Scientist: The target is a transcriptional repressor from Actinomycetes: MTTGHDATLTDQVRRAGMRATPGRVAALDFLRSHPHSTAAEVHAGIAARLPSLSMQSVHNVVNDLTEKGLLRRVDVPGAARYETQTGDNHHHIRCVFCHRIEDVECVTGEAPCLTPAAHASMPVLLSADVTFQAICAQCAELRESA

The starting antibody Fv, numbered sequentially along each chain, is: VH: QVQLQESGPGLVKPSETLSLTCTVSGFSVSDFAGHWVRQAPGKGLEWLGVIGPLGGTAYNTPFTSRLTISVDTSKNQFSLKLSSVTAADTAVYYCARLYEDEDDHWGQGTLVTVSS VL: EIVLTQSPDFQSVTPKEKVTITCRASQSVDEDLHWYQQKPDQSPKLLIKHADELESGIPSRFSGSGSGTDFTLTINSLEAEDAATYYCQQRYTAKFTFGQGTKLEIK

In silico complex, binder last:
Amino acid sequence: MTTGHDATLTDQVRRAGMRATPGRVAALDFLRSHPHSTAAEVHAGIAARLPSLSMQSVHNVVNDLTEKGLLRRVDVPGAARYETQTGDNHHHIRCVFCHRIEDVECVTGEAPCLTPAAHASMPVLLSADVTFQAICAQCAELRESA
Amino acid sequence: QVQLQESGPGLVKPSETLSLTCTVSGFSVSDFAGHWVRQAPGKGLEWLGVIGPLGGTAYNTPFTSRLTISVDTSKNQFSLKLSSVTAADTAVYYCARLYEDEDDHWGQGTLVTVSS
Amino acid sequence: EIVLTQSPDFQSVTPKEKVTITCRASQSVDEDLHWYQQKPDQSPKLLIKHADELESGIPSRFSGSGSGTDFTLTINSLEAEDAATYYCQQRYTAKFTFGQGTKLEIK
Repeated sequence: MTTGHDATLTDQVRRAGMRATPGRVAALDFLRSHPHSTAAEVHAGIAARLPSLSMQSVHNVVNDLTEKGLLRRVDVPGAARYETQTGDNHHHIRCVFCHRIEDVECVTGEAPCLTPAAHASMPVLLSADVTFQAICAQCAELRESA
Repeated sequence: QVQLQESGPGLVKPSETLSLTCTVSGFSVSDFAGHWVRQAPGKGLEWLGVIGPLGGTAYNTPFTSRLTISVDTSKNQFSLKLSSVTAADTAVYYCARLYEDEDDHWGQGTLVTVSS
Repeated sequence: EIVLTQSPDFQSVTPKEKVTITCRASQSVDEDLHWYQQKPDQSPKLLIKHADELESGIPSRFSGSGSGTDFTLTINSLEAEDAATYYCQQRYTAKFTFGQGTKLEIK
């Protein structure tokens, strides 16, 4: 890990209005190379470097980073997953059998891909999250063989 | 109603192993890190080490060859062993939960005297 | 290893005076610097977390400031119950460390 890399993540956390704690920086660093990780996977991935962190601390870290826009939460059955990919409007596709998640591009390139009716009492739309349910090629092949 | 309580022998002979146990209630050792801190009579606080909820440890540098911290999740305890003790290891030993999002919790401390 | 050096080691103070205690780190710890109070025969008590966040239940006469390597604990209008030893502590690395302590006595 280079000093320049840590300084960049530290600056991102500070510009988001948060203290740049070691846990926040480490979680961001881990999630850049391990997208769609659960909070438990983040904890396991940084625990050797930060053994004092509890699971509750890691949940607080990922929740706070999500609230401040540095992470995106992917709500799927089971535990929530997190990613650092921000600034584009992409969606997710999930295999209903093996639960593998992959990114898919938003065809319009803008959020939202779907516009709610004009009479909504909440006129400022920030995002739209879409998760497609699918059967991946591997699971489809296995089910045909059975 | 988080509580931590140190237990173990108050007197240890030089060159032997100092052994202490922290019994915890109100939280699980599988959820939070357990810390050991000591204070020699009339001296300042000295952090000894930590065992995290996933079993990872970190030890204060002068103690890396002599200190072992372990956990027993079935008894909700974590423990300290310090080998090859001398009179310089005479201190009050504290166990603690040092958690940044909630209040600290400390045991009341137990004096361990190293003497022939 | 991060060494924390406090100043002064000892201070005798008159009630109602402002007291300033400093802590210098041997390398940057960002804001992961915390302050403890310890009275004789008691466990340490957390006063300030993350350099400037007052812990719940601690009187507002206590405050903290600083970032990086230089930190300050301030007690505005000292009270007799504030006679104690004060420690800074860093949690920036996996290995925590304490400063050597500053003992305050009341004249």

Colleague: Every structure and binding outcome here comes from computation rather than measurement.

Scientist: What happens with VH V50Y plus VH D101Y?

Colleague: VH V50 grazes target P51 and S52, and VH D101 grazes target S57 and N60. The pair is predicted to weaken binding severely. No reliable pose emerges, so neither substitution can be singled out, and the starting design remains the reference.

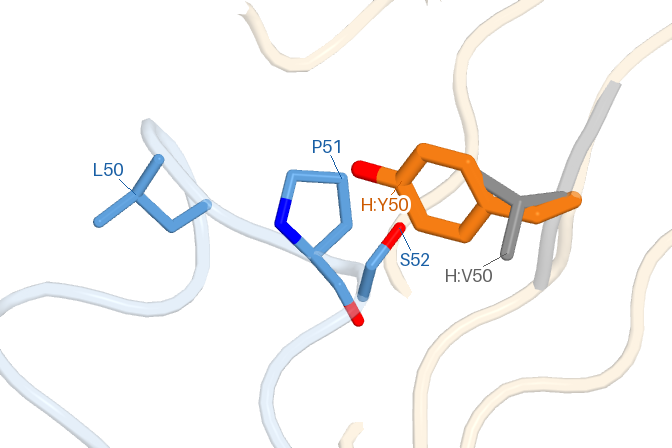
VH V50Y overlaid on the reference pose near target L50, P51 and S52, with the old side chain gray, the new one orange and target residues blue. Only one of the repeated predictions is pictured each time, with dashes for its possible hydrogen bonds; the discussion ignores those that don't recur across predictions.

Scientist: And VH D31R with VH D101L?

Colleague: Both aspartates make only light contact, VH D31 with target S54 and M55, and VH D101 as before. The predicted loss is large, and the mutant cannot be placed with confidence. Removing two negative charges may suit this arginine-bearing site poorly.

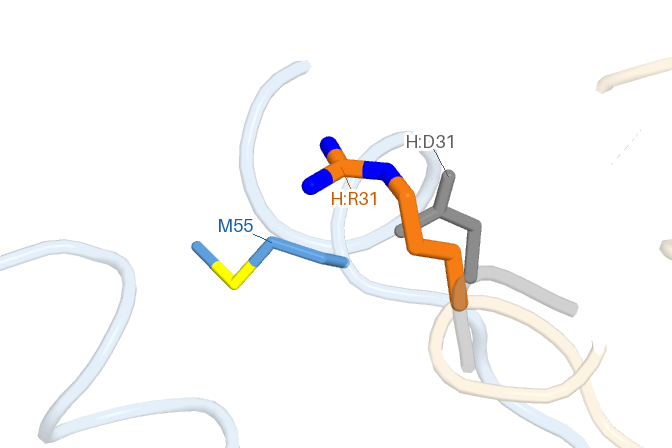
VH D31R overlaid on the reference pose beside target M55.

Scientist: How about VH L54I with VL E31D?

Colleague: VH L54 rests against target H43, A44 and A47, while VL E31 forms a salt bridge with target R14. The modelled interaction gets much weaker, with no dependable pose. Both substitutions preserve chemical character, so leucine's shape or glutamate's reach may matter.

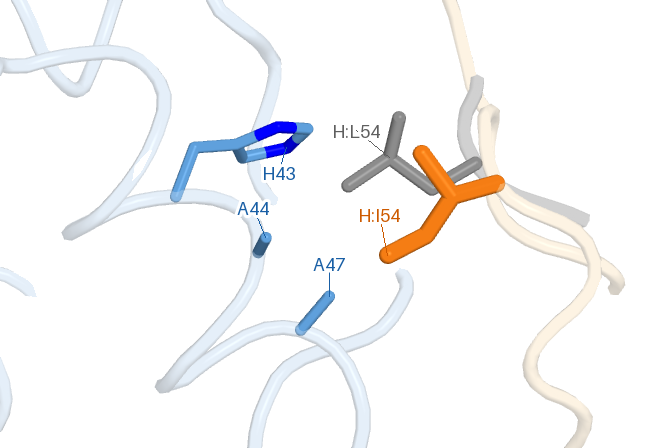
VH L54I with target H43, A44 and A47.

Scientist: What does VL Y92W do?

Colleague: The tyrosine, in CDR-L3, lies against target P22. This substitution is predicted to improve binding, and the mutant becomes the reference. Tryptophan keeps that contact and adds target T2, A20 and T21, probably because its larger ring covers more surface. Nearby, VL E31 gains a salt bridge to target R19, and VL D32 leaves target P22.

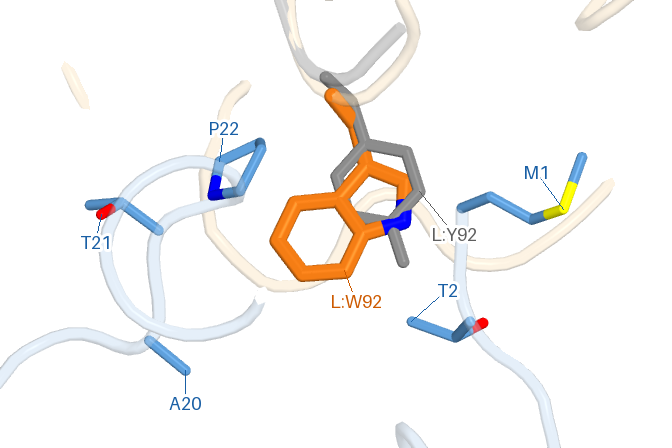
VL Y92W with target T2, A20, T21 and P22.

Scientist: What about VH E100D with VL D30Y?

Colleague: VH E100 hydrogen-bonds to target S54 and S57, and VL D30 pairs with target R14. The result is a predicted gain, so both substitutions join the reference. VH D100 only brushes target T21, while VL Y30 settles against target T10. VL E31 switches its salt bridge from target R19 to R14, VL D32 regains target P22, and VL W92 reaches target V25. The added packing may outweigh the lost hydrogen bonds, though neither substitution is isolated.

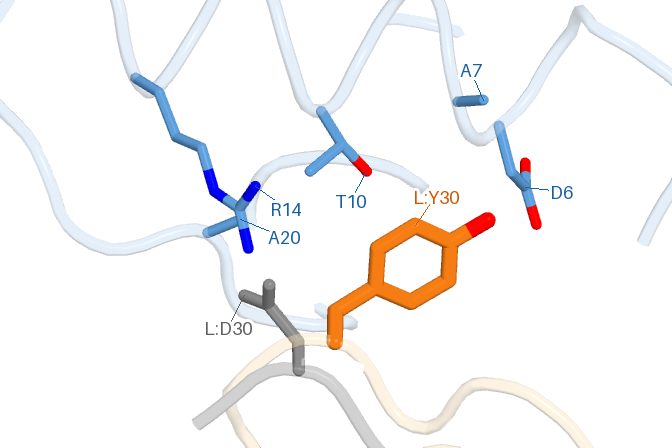
VL D30Y with target T10 and R14.

Scientist: And VH D31Y, VH G52P and VL E53F together?

Colleague: VH D31 skims target S54 and M55, VH G52 skims target P51, and VL E53 makes a salt bridge with target R19. The combination is predicted to impair binding and is set aside. VH Y31 stays peripheral, VH P52 presses on target P51, and VL F53 lies against target R19 without pairing charges. VL W92 loses target T21, but other contacts form, leaving the cause unclear.

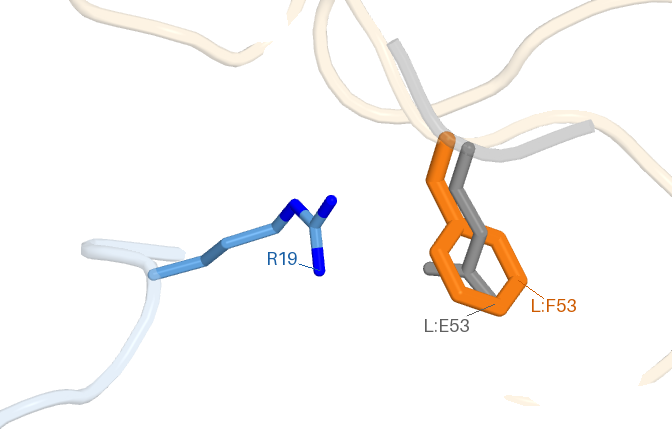
VL E53F beside target R19.

Scientist: How does VH D100Y with VL E53D fare?

Colleague: VH D100 hardly meets target T21, and VL E53 pairs with target R19. The modelled interaction gets weaker, so the reference stands. VH Y100 contacts target P22, L50, S52 and L53, but the shorter VL D53 loses the salt bridge, and VH Y99 replaces VH F32 against target S54. The new ring may disturb its neighbours, so added packing need not mean a better fit.

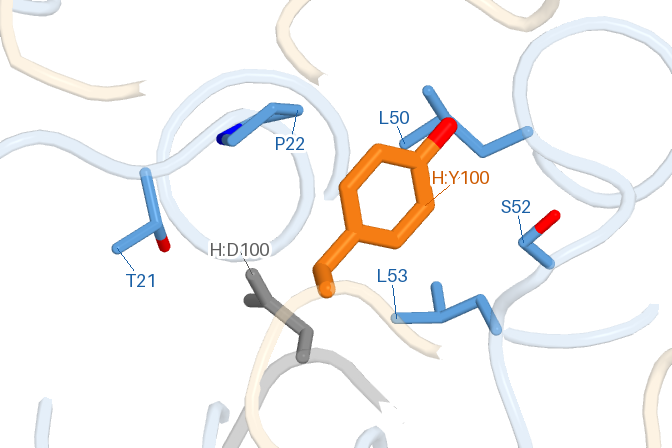
VH D100Y with target T21, P22, L50, S52 and L53.

Scientist: What of VH F32H, VL E31W and VL A94I?

Colleague: VH F32 sits against target S54, and VL A94 against target P51. VL E31 pairs with target R14, touches R19 and hydrogen-bonds to the A20 backbone. This mutant is predicted to diminish binding sharply and has no trustworthy pose. Losing the glutamate's polar contacts is one plausible cause, though the other substitutions could contribute.

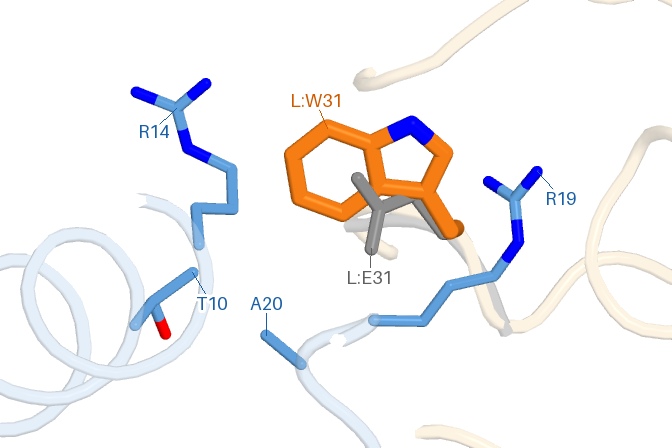
VL E31W with target T10, R14, R19 and A20.

Scientist: And VH D100S, VH D101R and VL Y30F?

Colleague: VH D100 lightly touches target T21, VH D101 does likewise with target S57 and N60, and VL Y30 rests on target T10. There is a large predicted loss. VH S100 has no lasting contact, and VL F30 meets target D6, A7 and T10. VH R101 touches target N60 and pairs with target D64, but also approaches the positively charged target R24. Repulsion may contribute, although the tyrosine and leucine mutants suggest a broader preference for aspartate here. None changes that position alone.

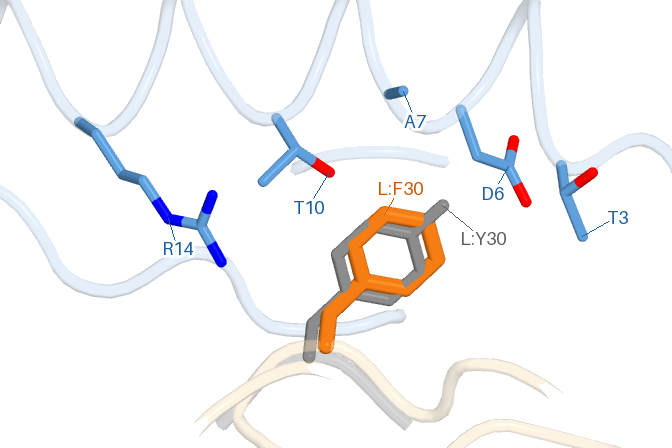
VL Y30F with target D6, A7 and T10.

Scientist: What comes of VH G56D, VH Y99D and VL Y30D?

Colleague: VH G56 just reaches target P51, VH Y99 just reaches target S57, and VL Y30 rests on target T10. The trio is predicted to strengthen binding and is carried forward as the reference. VH D56 fits against target A47, A48 and P51, VH D99 hydrogen-bonds to target S54, and VL D30 recovers its salt bridge with target R14. VH D101 gains a hydrogen bond to target S57 and VL E31 returns to target R19, while some VL packing on target P22 and V25 goes. Short acidic side chains seem to suit these serines and arginines, but the credit belongs to the set.

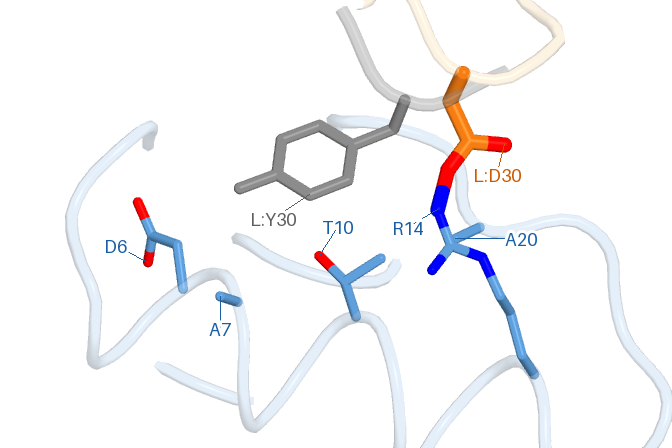
VL Y30D with target T10 and R14.

Scientist: How about VH G52R with VL F96L?

Colleague: VH G52 grazes target P51, and VL F96 lies against target S52. The modelled interaction becomes far weaker, with no credible pose. Arginine may be too bulky for the glycine's space, and leucine may not replace the ring's packing.

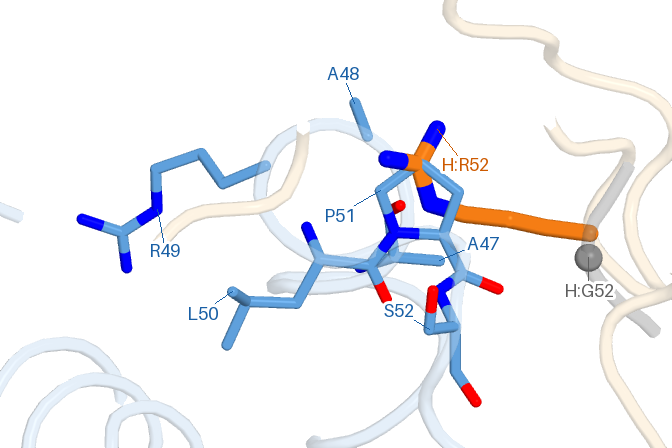
VH G52R overlaid on the reference pose near target A47 through S52.

Scientist: And VH D56L with VH D99G?

Colleague: VH D56 contacts target A47, A48 and P51, and VH D99 hydrogen-bonds to target S54. These substitutions are predicted to weaken binding. VH L56 keeps only the two alanines, and VH G99 has no stable partner. Contacts also disappear between VH L54 and target A47, VH D101 and target N60, and VL F96 and target S52, suggesting a general loosening.

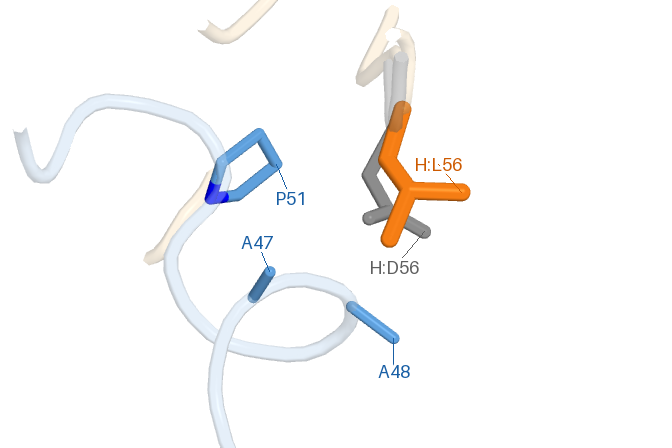
VH D56L with target A47, A48 and P51.

Scientist: What does VL E53K do alone?

Colleague: The glutamate forms a salt bridge with target R19. Predicted binding is essentially unchanged, and the reference is kept. Lysine makes no persistent contact, so this bridge appears dispensable, perhaps because VL E31 and VL D52 also pair with that arginine. That cautions against blaming VL E53F or VL E53D for the earlier predicted losses.

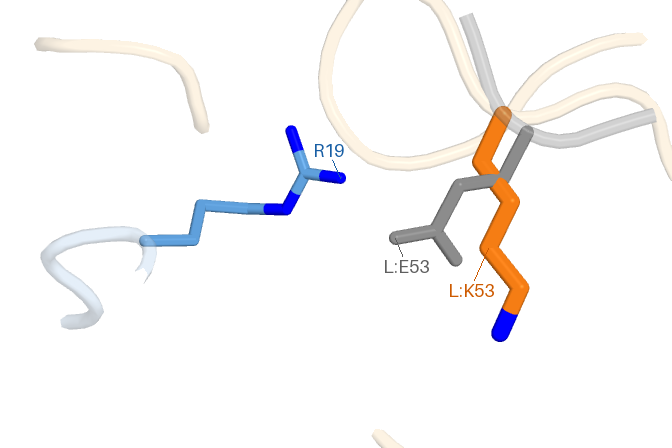
VL E53K beside target R19.

Scientist: What about VH G52E, VH A58S and VH D99G?

Colleague: VH G52 and VH A58 both brush target P51, and VH D99 hydrogen-bonds to target S54. The mutant is predicted to impair binding greatly. Without a reliable pose, crowding near target P51 and loss of the hydrogen bond are only possible explanations.

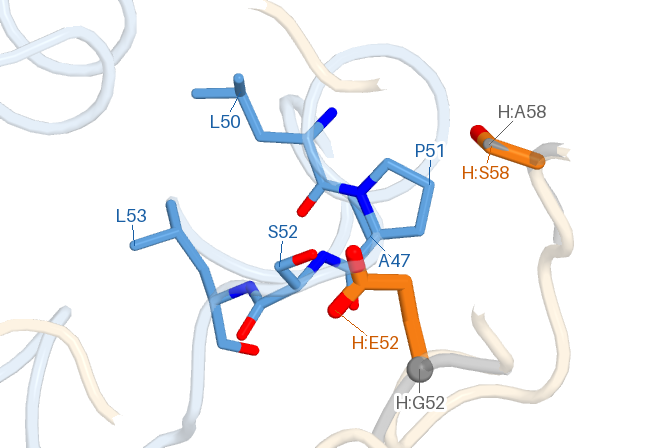
VH G52E and VH A58S overlaid on the reference pose near target L50, P51 and S52.

Scientist: Which design comes out best overall?

Colleague: The one carrying VH G56D, VH Y99D, VH E100D and VL Y92W, with VL D30 back as it began. It is predicted to bind far better than the start, with a confidently modelled interface: VH: QVQLQESGPGLVKPSETLSLTCTVSGFSVSDFAGHWVRQAPGKGLEWLGVIGPLGDTAYNTPFTSRLTISVDTSKNQFSLKLSSVTAADTAVYYCARLDDDEDDHWGQGTLVTVSS VL: EIVLTQSPDFQSVTPKEKVTITCRASQSVDEDLHWYQQKPDQSPKLLIKHADELESGIPSRFSGSGSGTDFTLTINSLEAEDAATYYCQQRWTAKFTFGQGTKLEIK

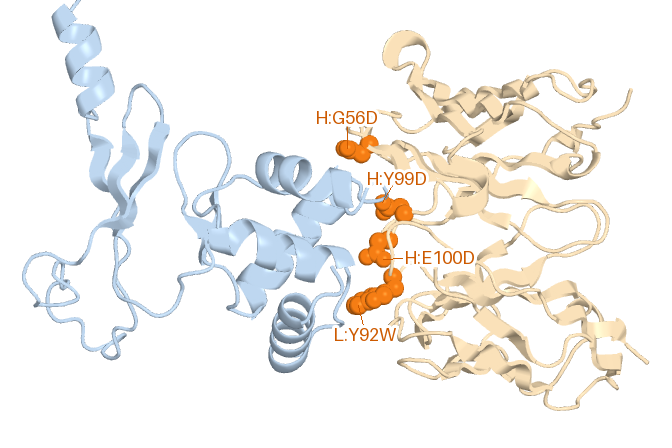
The whole final complex, with the target pale blue, the binder pale orange and side chains that differ from the start as orange spheres.

Scientist: So what does this target want from a binder?

Colleague: The predictions favor acidic side chains facing its arginines: VL D30 at target R14, and VL E31 and VL D52 at target R19, where VL H50 also makes contact. They favor a broad aromatic ring, VL W92, over target T21 and P22, the only predicted gain traced to one substitution.

They also favor VH D99 and VH D101 as short hydrogen-bond partners for target S54, S57 and N60, with VH L54 and VH D56 against the target helix spanning H43 to A48. The rings of VH F32 and VL F96 cover target S54 and S52, respectively.

VL E53 tolerates lysine, but the predictions discourage enlarging VH G52, removing the acid from VH D99 or VH D101, and reshaping VH L54 or VL E31. Those cautions all come from combined substitutions, so each is tentative for any single position.